# A helical minibinder on a bacterial N-acetyltransferase

The starting design is a 76-residue minibinder that rests its first and third helices against a bacterial N-acetyltransferase.

Target sequence: MDTHQDFTIRRAVPADAAAIAEIYNGYVEKTVISFETEPVPVAEMAQRVADRLNRYDWLVAERQGRLIGYAYYGQFRTRAAYDHVVESTVYIAGDALGLGLGRRLYAELIQSARDKGFREIIGVIALPNDASEQLHERMGFVRVGHLPRVGYKFGRYIDVSFWQWSLPEAPA

Starting binder: MSYKLSSENAEIANALAKLFKLRKEWKEVGDEESRRKFRESAEALIKFLRERGYERLADEVKKLLEETEREMAQAQ

Structure prediction before any mutation:
């Protein structure tokens, strides 16, 4: 059976930027899931990927040579006391929804963060987004906050929920 | 599972970081020297990418260069 093996997960490289931008800019233009209001140029996406390849991580999922999703984590906040915390993001191509890809990507991403010594992962979700909230819960995140009306897009205010994954056996 | 960044991808990553740093400096300072540094960085990266077969990314860096120059000219 190859339904679980129809796609592979690998680390992104800057040359993936065009495919990543295609996925992301679809969300930018059509949804509140991203709070960006203008499409991101491919060269800028390449820089965003590159910026995370050293200290953080960016993963892509491929099926038959086509990117069908990605996940990354990066800096949560700039002050050094936050250095053990990262903020995570997962995006799935619209025609790849329902393949269990989000769980696979997030499982690999969480393991990457653990391997690099991070202790806390923060997910931030524009509401409503039941699928993303269910995914976070399924991955062991706990809902830790709700910020009403902090986004503004398409002429309306948008709430955000905060979700937190914690390292189970972190040393002091 | 953690993967090491290849030396080629590390070079691209470093060059992109430099390019965007210089772009920001030109937007802040606005003089001919900062413009020249940005343009030279972009042209060097484009050449490096095309030599290694990264034609799409090279085209996108060239697009970024042209768009930034147009934006800065309109700010005059």
């Amino acid at each position: 059976m190859d339904t679980h093996q129809d796609f592979t997960i690998r680390r992104a490289v800057p040359a993936d930027a065009a495919a990543i931008a295609e996925i992301y800019n679809g969300y930018v233009e059509k949804t509140v899931i991203s709070f960006e209001t203008e499409p991101v140029p491919v060269a800028e996406m390449a820089q965003r990927v590159a910026d995370r390849l050293n200290r953080y991580d960016w993963l892509v999922a491929e099926r038959q040579g086509r990117l069908i999703g990605y996940a990354y984590y990066g800096q949560f906040r700039t002050r050094a006391a936050y250095d053990h915390v990262v903020e995570s993001t997962v995006y799935i191509a619209g025609d790849a929804l329902g393949l269990g890809l989000g769980r696979r990507l997030y499982a690999e991403l969480i393991q990457s963060a653990r391997d690099k010594g991070f202790r806390e992962i923060i997910g931030v979700i524009a509401l409503p987004n039941d699928a993303s909230e269910q995914l976070h819960e399924r991955m062991g995140f706990v809902r830790v906050g709700h910020l009403p009306r902090v986004g503004y897009k398409f002429g309306r205010y948008i709430d955000v929920s905060f979700w937190q994954w914690s390292l189970p056996e972190a040393p002091a | 599972m953690s993967y090491k960044l290849s030396s080629e991808n590390a070079e691209i990553a470093n060059a992109l970081a430099k390019l965007f740093k210089l772009r920001k400096e030109w937007k802040e300072v606005g003089d001919e020297e900062s413009r020249r540094k940005f343009r030279e960085s972009a042209e060097a990266l484009i050449k490096f990418l095309r030599e290694r077969g990264y034609e799409r990314l090279a085209d996108e860096v060239k697009k970024l260069l042209e768009e930034t120059e147009r934006e800065m000219a309109q700010a005059q």

Along binder helix 1, N9 and I12 meet target P14, while A13, L16 and F20 follow the target helix running through A43, A46, Q47 and A50. From binder helix 3, R56, L57, E60 and L64 touch target A18, P14, V42 and A43, respectively. Binder Y54, in a loop, lies against target A15.

All structures and binding effects described here come from prediction, not from experiment. Each variant is compared with the template, the best design up to that point.

## Helix 1 and its neighbors

The first variant combines A to I at position 13, R to F at position 35 and L to F at position 64. Binder A13 touches target A50, L64 touches target A43, and R35 has no lasting contact. The modelled interface deteriorates sharply. No reliable binding arrangement emerges, and the loss cannot be assigned to any one replacement.

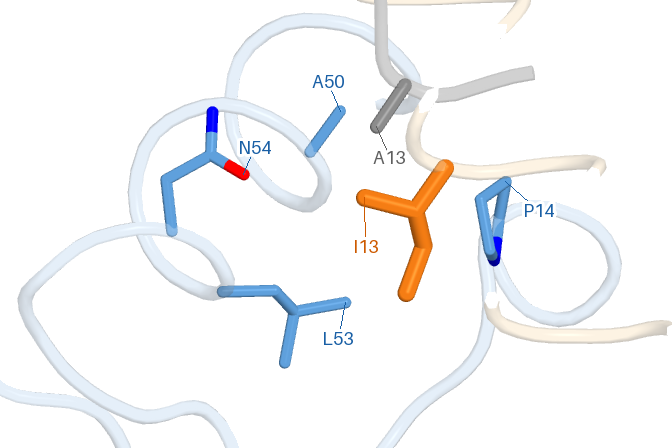
A to I at position 13 near target P14, A50 and L53, with the old side chain gray, the new one orange and target residues blue. Each close-up shows one of several predicted models, with close polar atoms joined by dashes; the discussion ignores those that don't recur across predictions.

Next comes N to V at position 9, where asparagine lies against target V13 and P14. This is computed to be strongly unfavorable, leaving the binder's placement uncertain. Although its target neighbors are nonpolar, the position may suit a polar group, or valine's branch next to the backbone may fit the helix poorly.

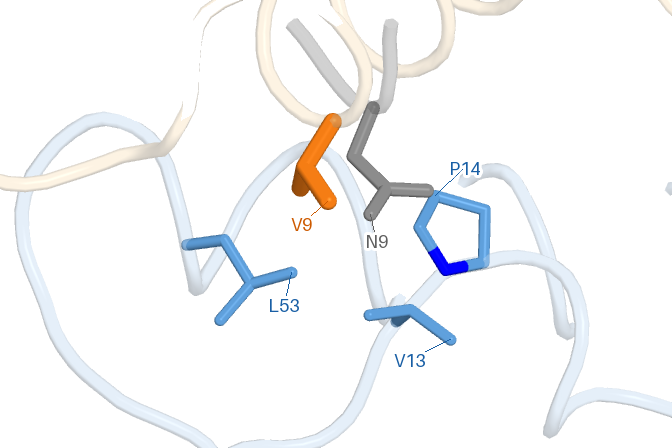
N to V at position 9, with target V13, P14 and L53.

Another variant carries K to D at position 4, A to I at position 13 and A to N at position 17. Of the old residues, only A13 steadily touches the target, at A50. The modelled interface improves, and this variant becomes the template.

Binder I13 now spans target P14, A50 and L53, while N17 hydrogen-bonds to target Q47 and rests on A50. D4 stays clear. Binder L16 trades target Q47 for A50, and N9 leaves target P14. A better-filled nonpolar patch beside a new polar contact plausibly explains the gain, though the individual shares are unknown. Evidently I13 is not enough by itself to account for the first variant's loss.

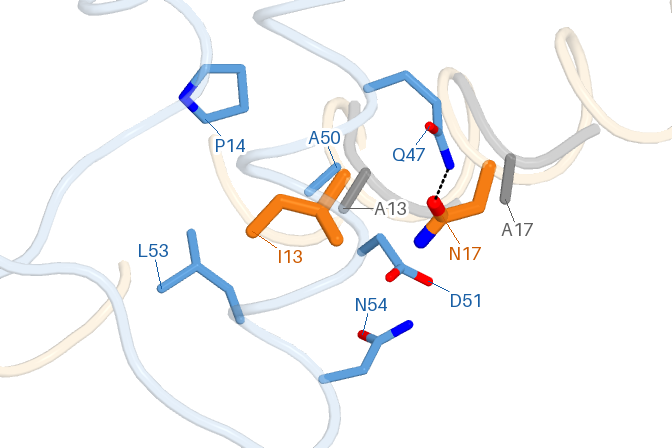
A to I at position 13 and A to N at position 17, with target P14, Q47, A50 and L53.

On this template, M to G at position 1 joins N to D at position 9 and A to Q at position 10. Binder M1 touches target E108, N9 touches target V13, and A10 has no steady partner. The modelled interface is essentially unchanged, so the template stays. D9 keeps the V13 contact, and neither G1 nor Q10 engages the target. The terminal contact appears dispensable, and aspartate seems to preserve asparagine's shape and polarity well enough.

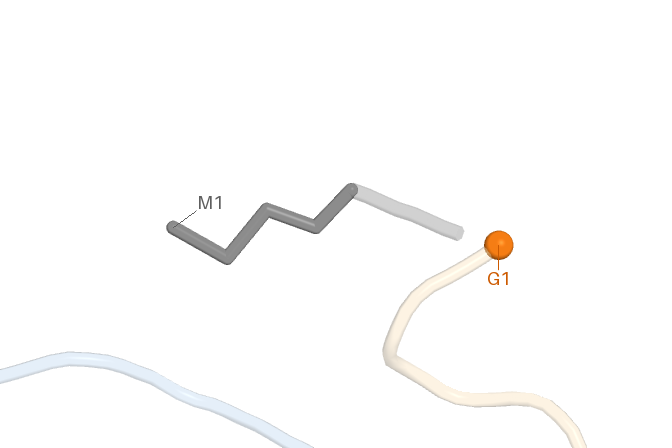
M to G at position 1, with the old binder overlaid on the new pose and no target residue close enough to draw.

## Around target P14

The next replacements are L to I at position 5, I to V at position 13 and L to A at position 57. In the template, L5 touches target R11, I13 covers target P14, A50 and L53, and L57 also meets P14. The combination is computed to be highly unfavorable, with no dependable pose. Shortening side chains on both flanks of the proline may leave it poorly covered.

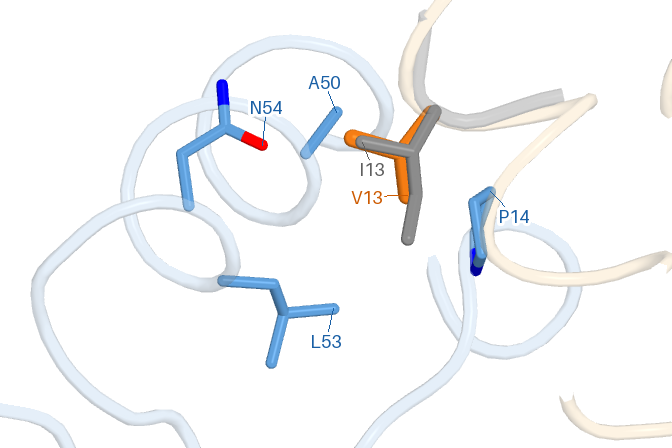
I to V at position 13, overlaid on the template's pose, with target P14, A50 and L53.

A further variant has N to Q at position 9, I to V at position 12 and E to S at position 60, whose original side chains touch target V13, P14 and V42, respectively. The modelled interface deteriorates.

Q9 reaches target V13 and P14, V12 stays on P14, and S60 hydrogen-bonds to the backbone of target V42 and A43. Binder R56 gains a salt bridge to target E22, and L57 adds target V42 and A46. However, binder I13 loses target L53, and L16 and N17 lose target A50. Gains along helix 3 may come at the expense of helix 1.

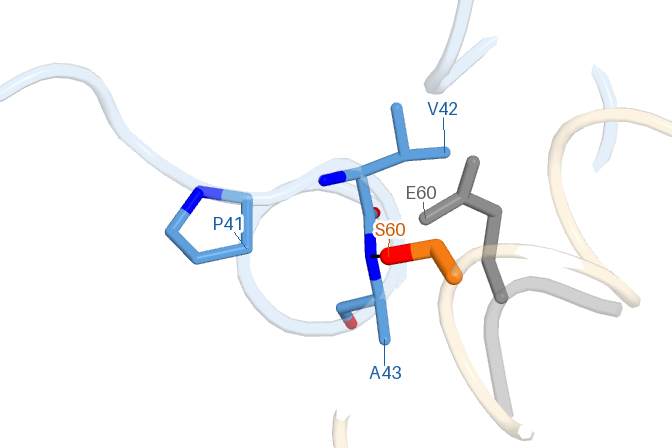
E to S at position 60, with target P41, V42 and A43.

L to A at position 57 is then tested alone, at the leucine that touches target P14. The modelled interface deteriorates severely, and the binder finds no well-defined seat. Alanine probably cannot reach the proline ring. This replacement could by itself explain the loss in the earlier variant that contained it.

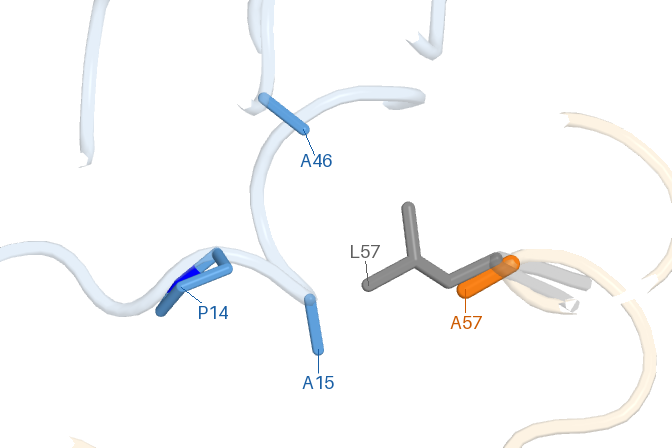
L to A at position 57, overlaid on the template's pose, with target P14, A15 and A46.

I to T at position 13 is combined with N to G at position 17 and L to F at position 64. These alter the contacts with the target's P14 and A50 patch, the hydrogen bond to its Q47, and the packing on its A43. The result is computed to be very unfavorable, with no trustworthy pose. Threonine brings a hydroxyl to a nonpolar site, and glycine removes the bonding amide. F64 has now appeared twice with large losses, but never alone.

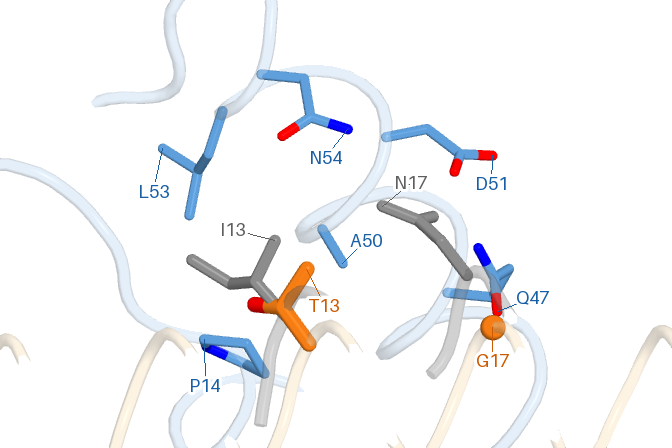
I to T at position 13 and N to G at position 17, with target P14, Q47, A50 and L53.

The following variant makes I to M at position 13, N to T at position 17 and L to Y at position 57. Binder I13 and L57 flank target P14, and N17 bonds to target Q47. The modelled interface deteriorates greatly and its geometry becomes uncertain. Methionine is more flexible than isoleucine, threonine has less reach than asparagine, and tyrosine is bulkier than leucine. Any of these could contribute.

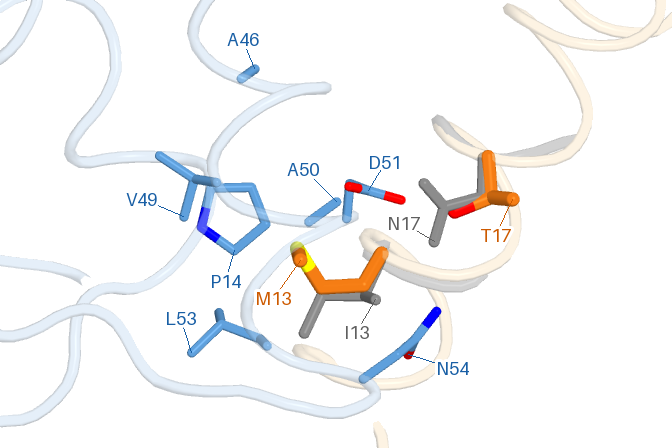
I to M at position 13 and N to T at position 17, overlaid on the template's pose, with target P14, A50 and L53.

## Position 20 and the binder's amino terminus

F to W at position 20 enlarges the ring that lies across target A43, E44 and Q47. The replacement is computed to be unfavorable. Tryptophan touches the same residues, so the contacts alone do not explain the decline. Its larger ring may simply fit less comfortably.

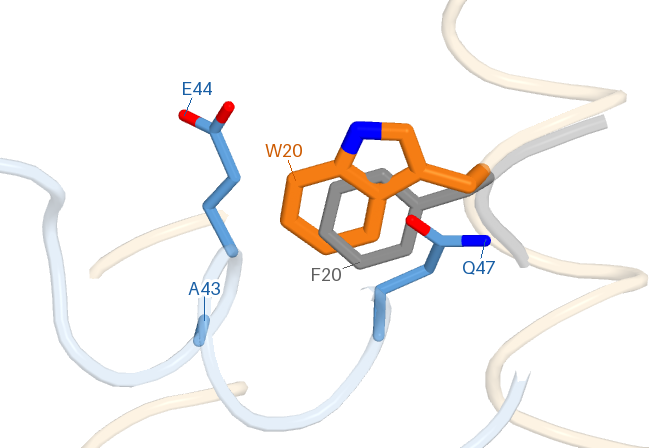
F to W at position 20, with target A43, E44 and Q47.

With L to Y at position 5, the residue replaced is one that touches target R11. The modelled interface holds about level, and the template is kept. Tyrosine lies against target V13 instead, apparently exchanging one peripheral contact for another of similar worth.

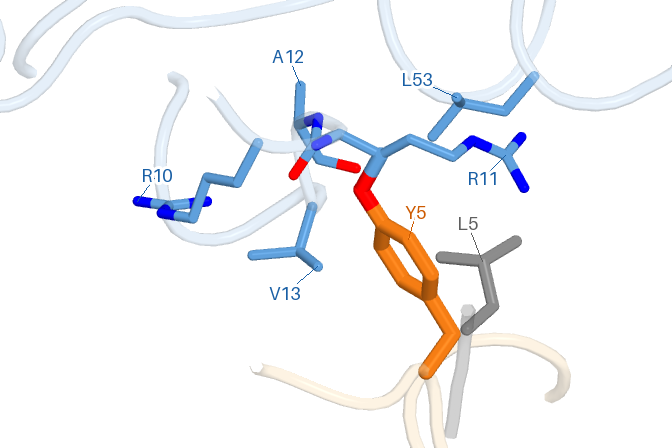
L to Y at position 5, with target R11 and V13.

One variant brings together Y to F at position 3, F to E at position 20 and E to I at position 60. Binder Y3 touches target R11 and L59, F20 covers target A43, E44 and Q47, and E60 meets target V42. The modelled interface deteriorates drastically, and no convincing complex forms. Swapping a ring for a negative charge beside target E44 is a plausible cause, though it is not isolated.

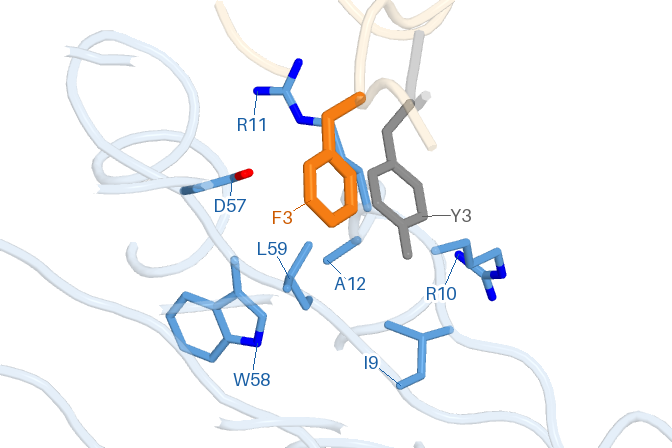
Y to F at position 3, overlaid on the template's pose, with target R11 and L59.

Next are M to E at position 1, F to Y at position 20 and E to N at position 60. The old residues contact target E108, the A43 to Q47 stretch, and V42, respectively. This set is computed to be strongly unfavorable, and the binder's position is unresolved. Tyrosine adds only a hydroxyl, which might be awkward to bury, but the other replacements may share responsibility.

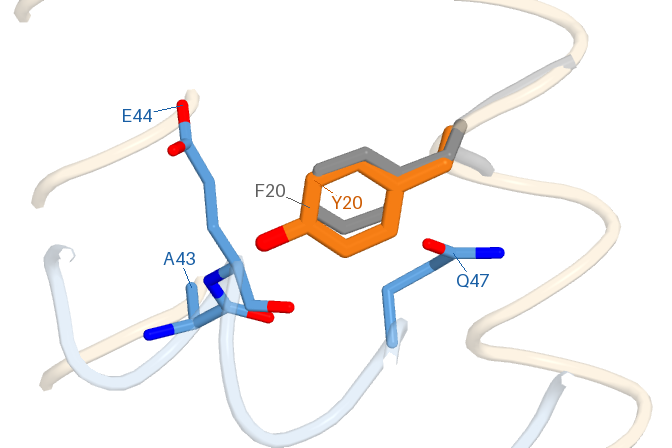
F to Y at position 20, overlaid on the template's pose, with target A43, E44 and Q47.

L to E at position 5 puts an acid in place of the leucine beside target R11. The replacement is computed to be roughly neutral and is not adopted. Glutamate makes no lasting contact, even with that arginine. Since both tyrosine and glutamate are tolerated, this position probably contributes little.

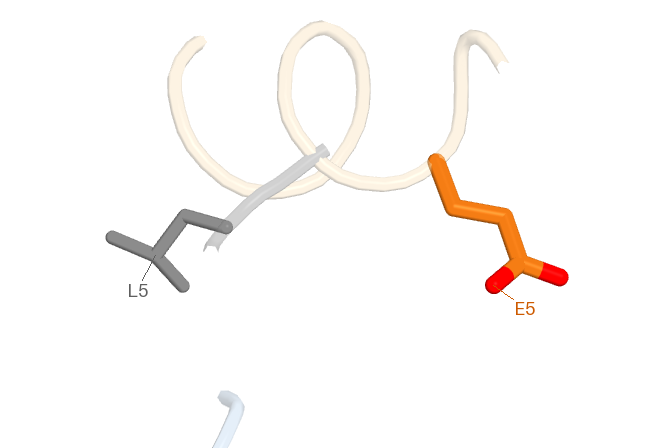
L to E at position 5, with the old binder overlaid on the new pose and no target residue close enough to draw.

## Along the target helix from V42 to A50

N to S at position 17 shortens the side chain that hydrogen-bonds to target Q47 and rests on A50. The modelled interface deteriorates. Serine loses both contacts and only grazes target D51. A polar group evidently needs enough reach here, which supports a role for N17 in the earlier gain.

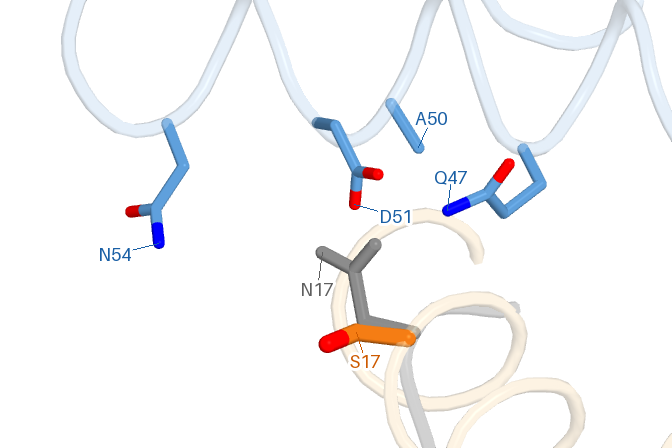
N to S at position 17, with target Q47, A50 and D51.

L to Y at position 57, on its own, changes the helix 3 contact with target P14. It is computed to be highly unfavorable, yielding no credible pose. With large losses for both alanine and tyrosine, the site appears to need a nonpolar side chain of about leucine's size.

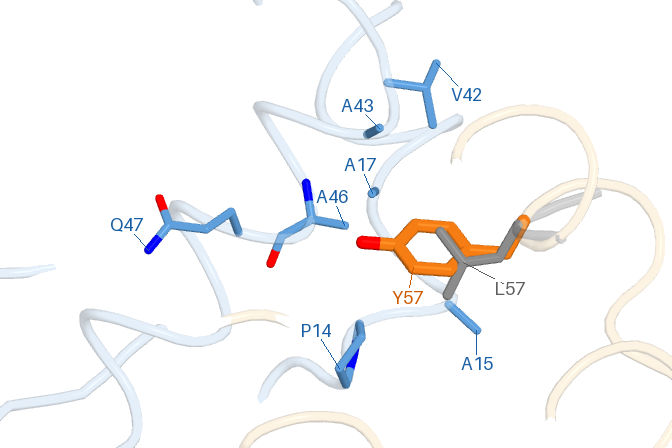
L to Y at position 57, overlaid on the template's pose, with target P14, A15 and A46.

E to G at position 60 removes the side chain that lies against target V42. The modelled interface improves, and the variant becomes the template. Glycine only brushes target V42 and A43, while binder R56 forms a salt bridge with target E22 and binder L16 and N17 leave target A50.

Removing glutamate may let helix 3 settle closer, or free R56 from a competing charge one turn away. The same bridge appeared with S60 in a variant that fared worse, so it does not guarantee a gain.

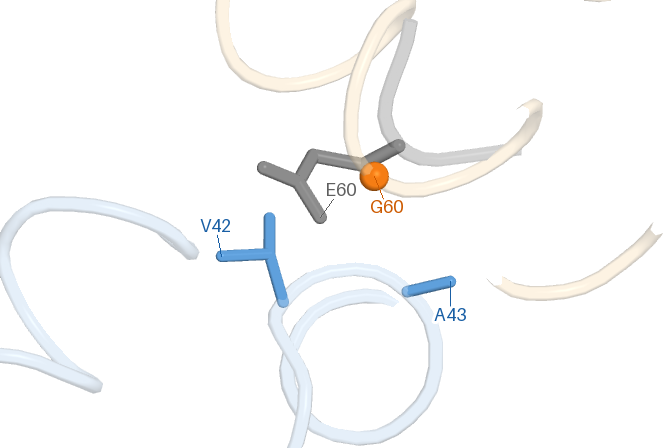
E to G at position 60, with target V42 and A43.

## What the target surface asks of a binder

The best design carries K to D at position 4, A to I at position 13, A to N at position 17 and E to G at position 60. Its modelled interface is confidently placed and greatly improved over the start.

Final binder: MSYDLSSENAEIINALNKLFKLRKEWKEVGDEESRRKFRESAEALIKFLRERGYERLADGVKKLLEETEREMAQAQ

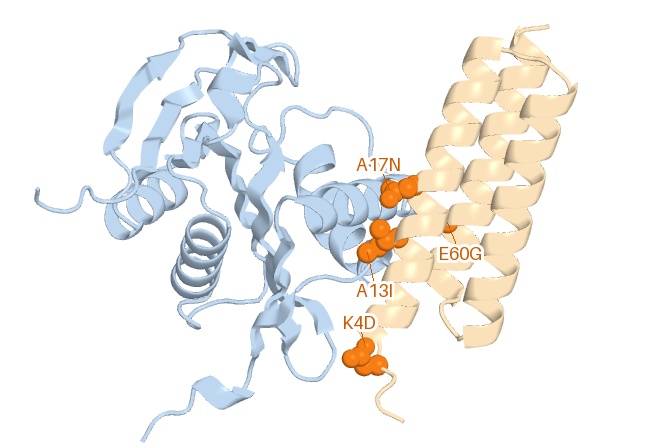
The final complex, with the target pale blue, the binder pale orange and side chains that differ from the start as orange spheres.

The predictions favor aliphatic side chains gathered around target P14, supplied by binder I12, I13, L16 and L57. Leucine at position 57 has especially direct support, while isoleucine at position 13, which also reaches target A50, is judged only in combinations. Asparagine at position 17 offers the reach to bond with target Q47, and phenylalanine at position 20 suits the surface over target A43 and E44. Glycine at position 60 is favored alongside an R56 that pairs with target E22. Position 9 is best kept polar and position 64 left as leucine, whereas position 5 is permissive.

The replacements predicted to be harmful on their own, and so best avoided, are valine at binder position 9, serine at 17, tryptophan at 20, and alanine or tyrosine at 57.